# Reading replacements in a minibinder against a CdiI immunity protein

The starting design is an 86-residue helical minibinder that sits against its target mainly through helix 4. The target is a CdiI immunity protein domain-containing protein from Mycobacterium sp. 1245111.1, possibly just one domain of it. All structures and binding effects described here are computed, not measured.

Target sequence: MLTDTEIDRVVHRFLNSPYCSDDYAVWPFERRLEGFLKHGGLANLADNGDAFAMIGERVMTYISRQRPRGRG

Starting design: GPKAEEYMKKILKLLEKEELSEEDKKKLKELAKKFAEEANEKEIEEFLEVLHEKAKKSKGEQAQNYEKARLYIASYRIRKRKRERQ

In silico complex, binder last:
């Protein structure tokens, strides 16, 4: 069972990973997330549909807040 | 099949909106669940590709909503695959 803090840690690791870089720009989002989790020692989360959705939603929220608002 | 195709069309219609209300987001989750349960693996992969292409042609929140639909379908496919292994 993931706490809010643990979800945020995973999310921030993903956002700073190569999977969020131009190296993976051609990959759909959920494939990038799956790749990150499996290669980051978090395969148990990649095999948990609820965890996968929660992490993905949180990532999308962070991306939305960063890009459309012109954060700077 | 025809049920999976029906859910696919409903998802696409919903995602034509630039912004989704909270009720729309709940409906999207339910439609994604039903689609993943009715569709075979080939149908899921084909629809995921359609959603990917639409996200690339979209901007802002709409593009994110297409990606969100992909996320929910993938998550329900994970649950479905796990049940089928038992």
């Amino acid at each position: 069972m993931l706490t809010d803090t643990e979800i945020d840690r995973v999310v921030h690791r993903f956002l700073n990973s190569p999977y969020c870089s131009d190296d993976y720009a051609v990959w759909p989002f959920e494939r990038r997330l799956e790749g990150f989790l499996k290669h980051g020692g978090l395969a148990n989360l990649a095999d948990n549909g609820d965890a996968f959705a929660m992490i993905g939603e949180r990532v999308m929220t962070y991306i939305s807040r960063q890009r459309p608002r012109g954060r700077g | 099949g025809p049920k999976a195709e029906e859910y696919m069309k409903k998802i696409l219609k919903l995602l034509e909106k630039e912004e989704l209300s909270e009720e729309d987001k709940k409906k999207l989750k339910e439609l994604a669940k039903k689609f993943a349960e009715e569709a075979n693996e080939k149908e899921i992969e084909e629809f995921l590709e359609v959603l990917h292409e639409k996200a690339k042609k979209s901007k802002g929140e709409q593009a994110q909503n297409y990606e969100k639909a992909r996320l929910y379908i993938a998550s329900y496919r994970i649950r479905k695959r796990k049940r089928e292994r038992q």

Along helix 4, binder Leu71 and Ile78 lie against the target, while Arg70, Arg79 and Arg85 pair with its acidic side chains. Helices 2 and 3 add contacts through binder Lys29, Glu45 and His52.

Each mutant is made from the reference, the best design so far, and compared with it. Residues belong to the binder unless marked as the target's.

## Mutant 1

Ala74, on helix 4, touches target Glu30. What does tyrosine in place of Ala74 do?

Prediction: Computed binding goes down, although tyrosine adds contact with target Phe52 and a hydrogen bond to target Glu34. The ring may be too bulky here.

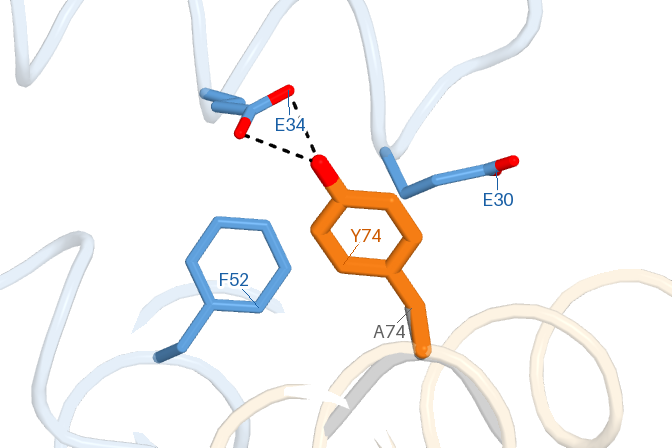
Tyrosine in place of Ala74 near target Glu30, Glu34 and Phe52, with the old side chain gray, the new one orange and target residues blue. The close-ups each come from a single predicted structure, whose polar contacts are dashed; a bond that most other predictions lack is treated as absent in the text.

## Mutant 2

Lys29 and Arg70 form salt bridges with target Glu57 and Glu30, respectively; Arg70 also touches target Pro28, and Tyr72 hydrogen-bonds to Glu57. What follows from arginine in place of Lys29, lysine in place of Arg70 and leucine in place of Tyr72?

Prediction: Predicted binding is essentially unchanged, and the reference stays. Lys70 keeps the salt bridge, while Arg29 and Leu72 let go of target Glu57, suggesting those links are dispensable.

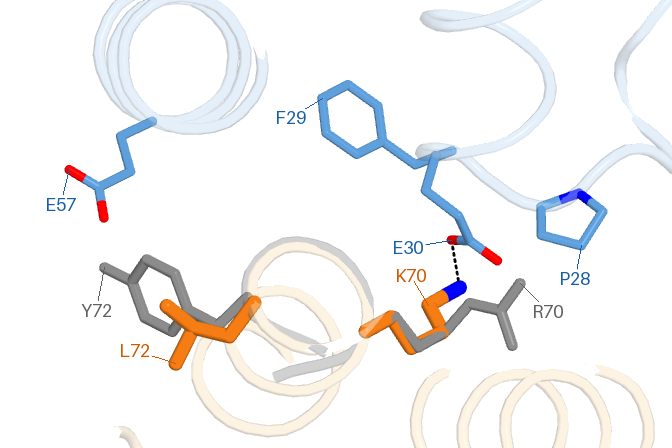
Lysine in place of Arg70 and leucine in place of Tyr72, with target Pro28, Glu30 and Glu57.

## Mutant 3

Gln64 hydrogen-bonds to the backbone of target Met60, Tyr72 meets target Glu57, and Ala74 meets target Glu30. How does tyrosine in place of both Gln64 and Ala74, with lysine in place of Tyr72, fare?

Prediction: This is a far poorer predicted binder, with no reliable placement on the target. Tyr74 is unfavorable alone, but the other replacements may contribute.

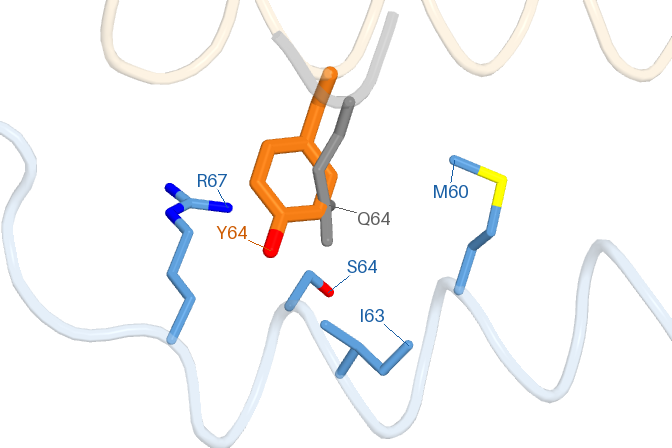
Tyrosine in place of Gln64, near target Met60, Ile63 and Ser64.

## Mutant 4

Leu71 nestles among target Phe52, Ala53, Gly56, Glu57 and Met60; Ser75 touches target Gly49. What about arginine in place of Leu71 and alanine in place of Ser75?

Prediction: Computed binding drops sharply, and the docking becomes uncertain. Burying a charge in this largely nonpolar patch is the likelier cause, though neither replacement is isolated.

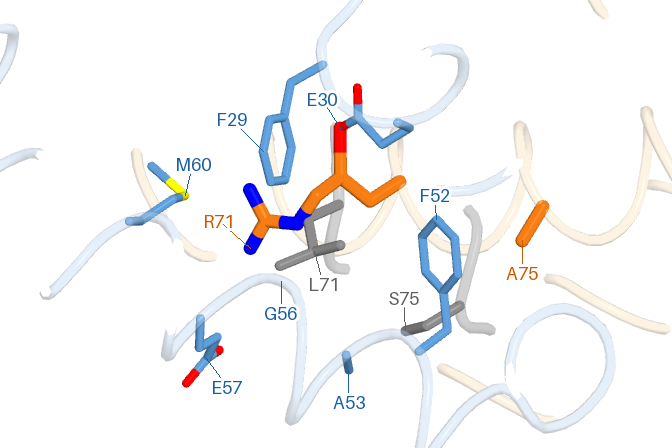
Arginine in place of Leu71 and alanine in place of Ser75, with target Phe52, Ala53 and Met60.

## Mutant 5

Leu71 occupies that same patch from within helix 4. What is the effect of proline in place of Leu71?

Prediction: Predicted binding is greatly reduced, leaving no dependable arrangement of the complex. Proline probably both disrupts the helix and underfills the patch.

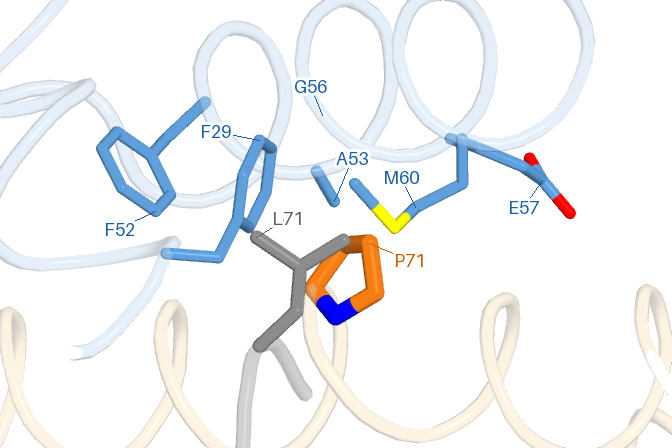
Proline in place of Leu71, facing target Phe52, Gly56 and Met60.

## Mutant 6

Leu48, on helix 3, has no lasting target contact; Tyr72 hydrogen-bonds to target Glu57. What happens with phenylalanine in place of both Leu48 and Tyr72?

Prediction: Computed binding holds about level, so the reference stays. Phe48 remains off the interface and Phe72 still rests against target Glu57, so the hydroxyl seems unnecessary.

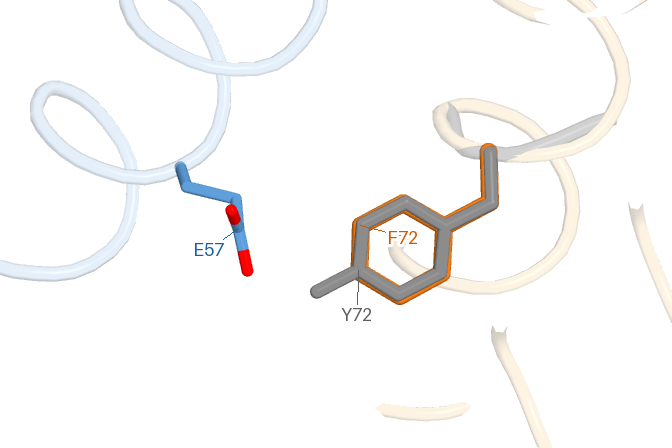
Phenylalanine in place of Tyr72, beside target Glu57.

## Mutant 7

Arg79 touches target Gly49 and pairs with target Asp50; Lys82 grazes target Asp47. How do tyrosine in place of Arg79 and arginine in place of Lys82 perform?

Prediction: Predicted binding is reduced. Arg82 hydrogen-bonds to the backbone of target Asp47, but Tyr79 only skims target Gly49, and Gln64 loses its hydrogen bond. The missing salt bridge plausibly outweighs the gain.

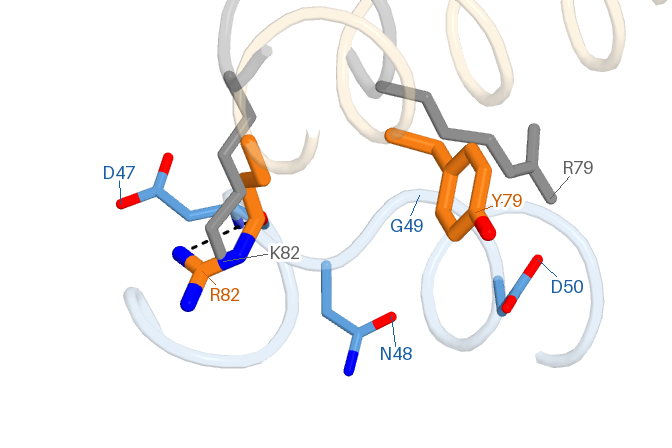
Tyrosine in place of Arg79 and arginine in place of Lys82, with target Asp47, Gly49 and Asp50.

## Mutant 8

Arg70 lies against target Pro28 and pairs with target Glu30. What does tyrosine in place of Arg70 do?

Prediction: Computed binding falls steeply, and the binder cannot be placed reliably. Since lysine is tolerated in mutant 2, a flexible, positive side chain seems to matter.

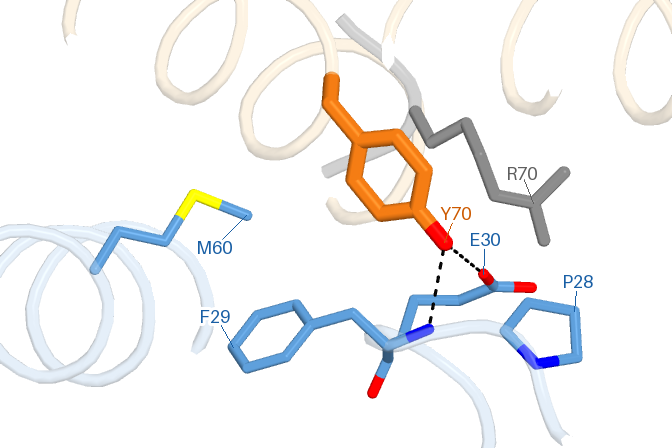
Tyrosine in place of Arg70, near target Pro28, Phe29 and Glu30.

## Mutant 9

Ala74 presents only a methyl group to target Glu30. What about tryptophan in place of Ala74?

Prediction: The mutant is a poorer predicted binder, despite also reaching target Arg31, Glu34 and Phe52. As with tyrosine, a large ring may hinder close seating of the helix.

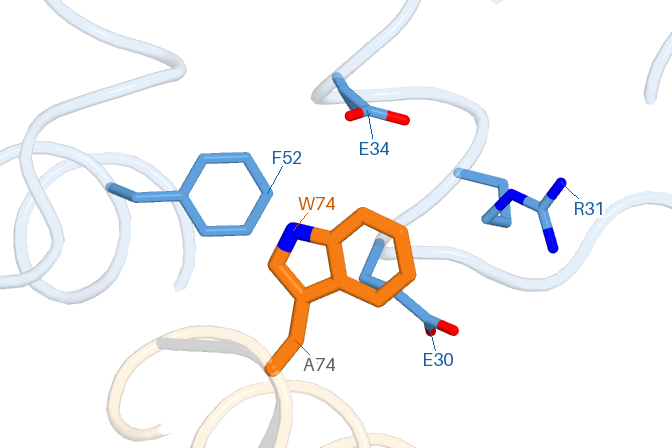
Tryptophan in place of Ala74, among target Glu30, Arg31, Glu34 and Phe52.

## Mutant 10

Lys68, on helix 4, leans against target Met60. What comes of arginine in place of Lys68?

Prediction: Predicted binding is improved, and this mutant becomes the reference. Arg68 keeps that contact and adds a salt bridge to target Glu57, probably helped by its longer reach.

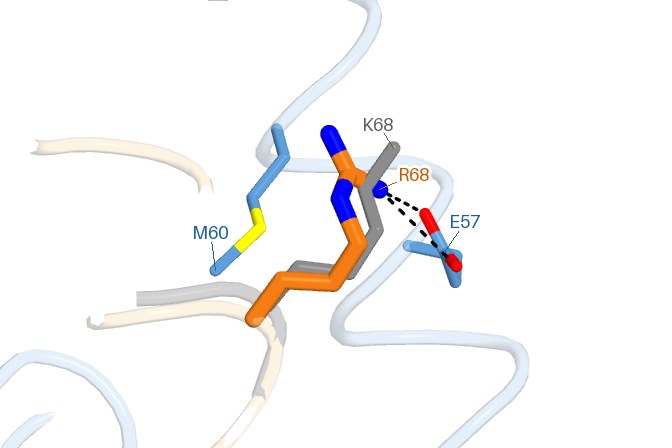
Arginine in place of Lys68, with target Glu57 and Met60.

## Mutant 11

Arg85, near the binder's C-terminus, pairs with target Asp47. How does tryptophan in place of Arg85 fare?

Prediction: Computed binding goes down sharply. Trp85 finds no lasting partner, suggesting that the salt bridge anchors this end of the helix.

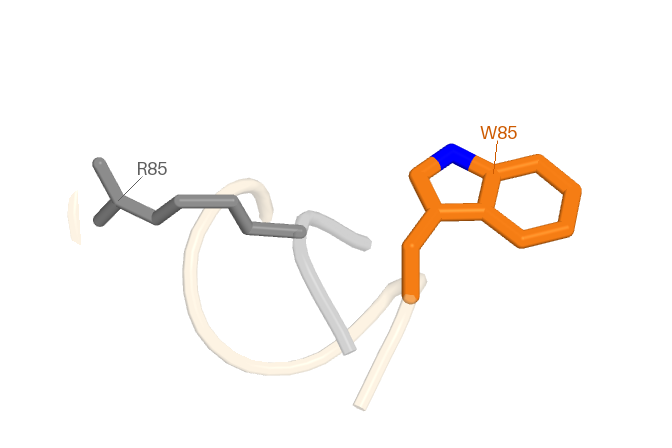
Tryptophan in place of Arg85, with the old binder overlaid on the new pose and no target residue near enough to draw.

## Mutant 12

Tyr72 hydrogen-bonds to target Glu57, and Arg85 pairs with target Asp47. What follows from leucine in place of Tyr72 and histidine in place of Arg85?

Prediction: This is a much poorer predicted binder. Leu72 merely brushes target Glu57, and mostly uncharged His85 disengages. Mutant 2 tolerates Leu72, so suspicion falls on position 85.

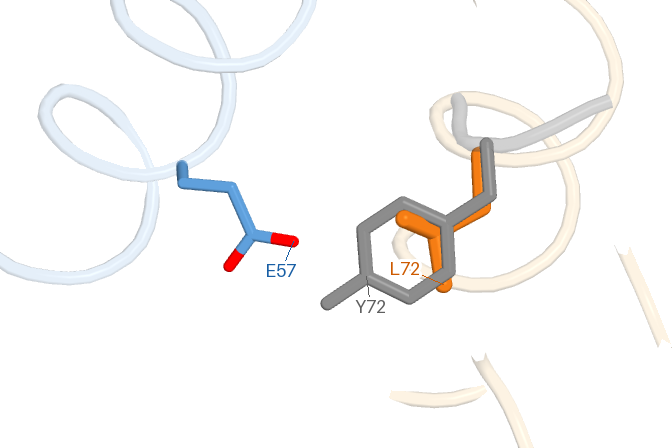
Leucine in place of Tyr72, beside target Glu57.

## Mutant 13

Ile78 covers target Asp47, Asn48, Gly49 and Phe52, while Arg85 pairs with that aspartate. What happens with arginine in place of Ile78 and asparagine in place of Arg85?

Prediction: Predicted binding is strongly reduced, with no trustworthy docking. Losing either the snug nonpolar fit or the salt bridge could explain it.

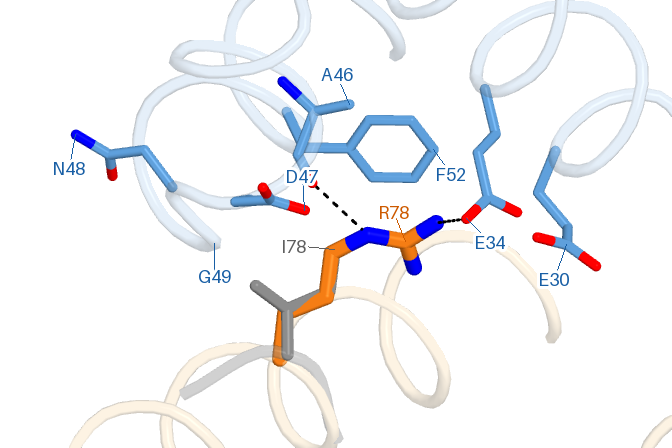
Arginine in place of Ile78, near target Asp47, Asn48, Gly49 and Phe52.

## Mutant 14

Ser75 sits against target Gly49 and Ala53; Arg79 pairs with target Asp50. What about tyrosine in place of Ser75 and histidine in place of Arg79?

Prediction: Computed binding plunges, and the binder's position is unresolved. Tyrosine may crowd a tight spot, and histidine probably cannot sustain the salt bridge; their effects are not separated.

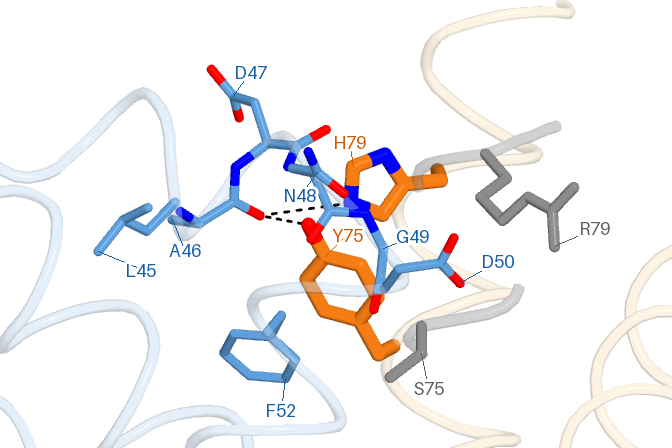
Tyrosine in place of Ser75 and histidine in place of Arg79, with target Gly49, Asp50 and Phe52.

## Mutant 15

Glu6, on helix 1, is off the interface; Gln64 hydrogen-bonds to target Ser64 and the backbone of target Met60. How do lysine in place of Glu6 and methionine in place of Gln64 perform?

Prediction: This better predicted binder becomes the reference. Met64 lies against target Met60 and Ile63, Lys29 regains its salt bridge, and Lys6 stays clear. Nonpolar contact plausibly helps, though the charge reversal may contribute.

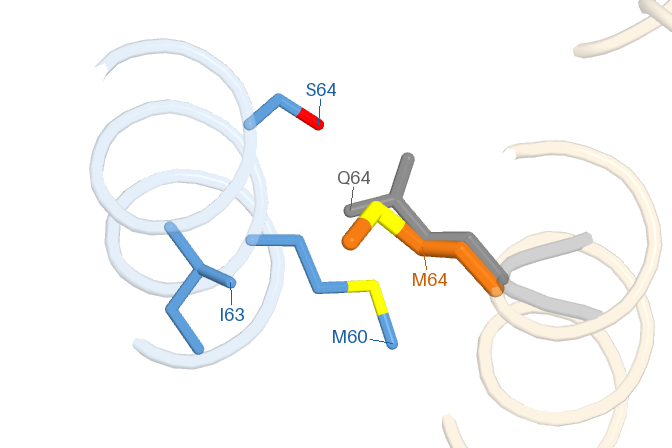
Methionine in place of Gln64, with target Met60, Ile63 and Ser64.

## Mutant 16

His52 touches target Pro28; Arg68 meets target Glu57 and Met60. What comes of lysine in place of His52 and methionine in place of Arg68?

Prediction: Predicted binding is reduced. Lys52 and Met68 retain the proline and methionine contacts, but the salt bridge disappears, a likely cause given mutant 10.

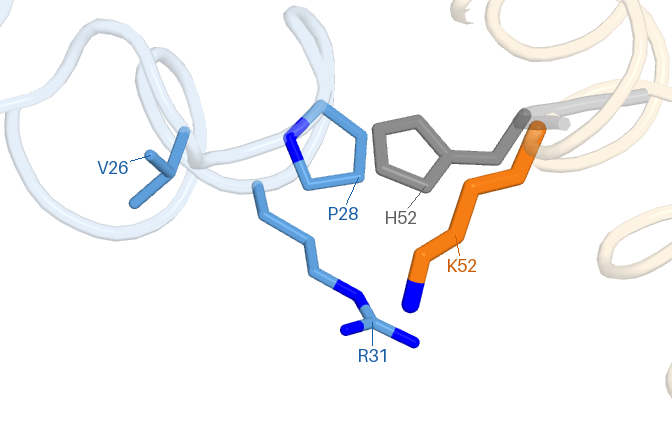
Lysine in place of His52, near target Val26, Pro28 and Arg31.

## Mutant 17

Lys33, Ala55 and Tyr76, on helices 2, 3 and 4, have no persistent target contacts. What happens with arginine in place of Lys33, tyrosine in place of Ala55 and phenylalanine in place of Tyr76?

Prediction: Computed binding goes up, making this the reference. None of the new residues engages the target, so any effect is presumably indirect. Glu67 trades an unfavorable approach to target Glu30 for a salt bridge with target Arg32, and Leu71 reaches target Phe29.

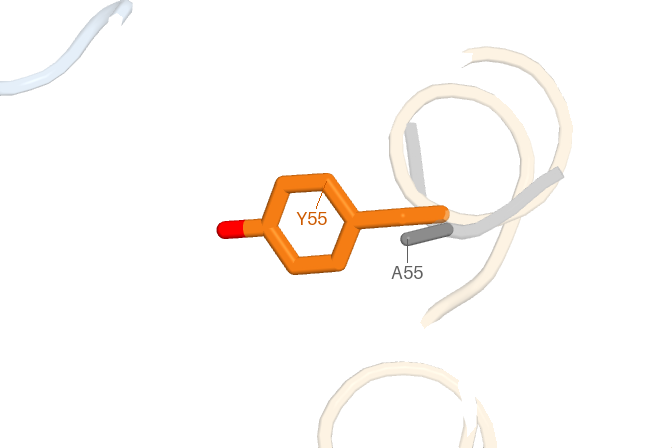
Tyrosine in place of Ala55, with no target residue near enough to draw.

## What this target wants

Mutant 17, which carries forward the replacements of mutants 10 and 15, is the best design overall and a far better predicted binder than the start.

Final design: GPKAEKYMKKILKLLEKEELSEEDKKKLKELARKFAEEANEKEIEEFLEVLHEKYKKSKGEQAMNYERARLYIASFRIRKRKRERQ

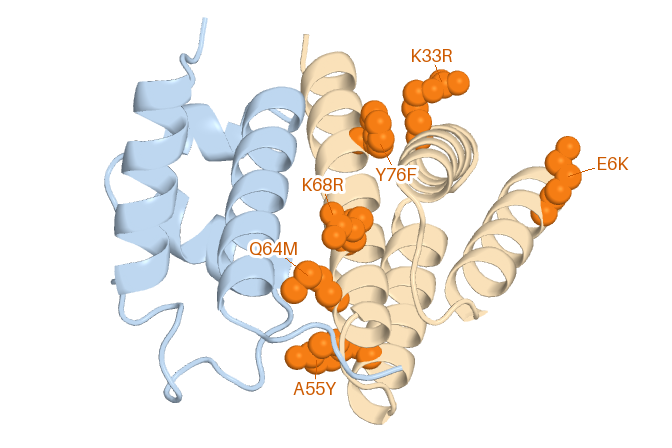
The final complex, with the target pale blue, the binder pale orange and side chains that differ from the start as orange spheres.

The predictions favor a helix 4 with nonpolar contacts flanked by positive charges. Leu71 suits the patch around target Phe52 and Met60, with Ile78 and Met64 on either side, though these two are only changed alongside other replacements.

Arginine or lysine at 70 and arginine at 85 complement target Glu30 and Asp47; less directly, the results support Arg79 opposite target Asp50. Arginine is preferred over lysine at 68, although its salt bridge to target Glu57 does not persist in the final model.

Small residues are favored at 74 and probably 75, while 72 is more forgiving. The predictions argue against proline or charge at 71, removing the positive charges, and adding large rings at 74 merely to gain contacts.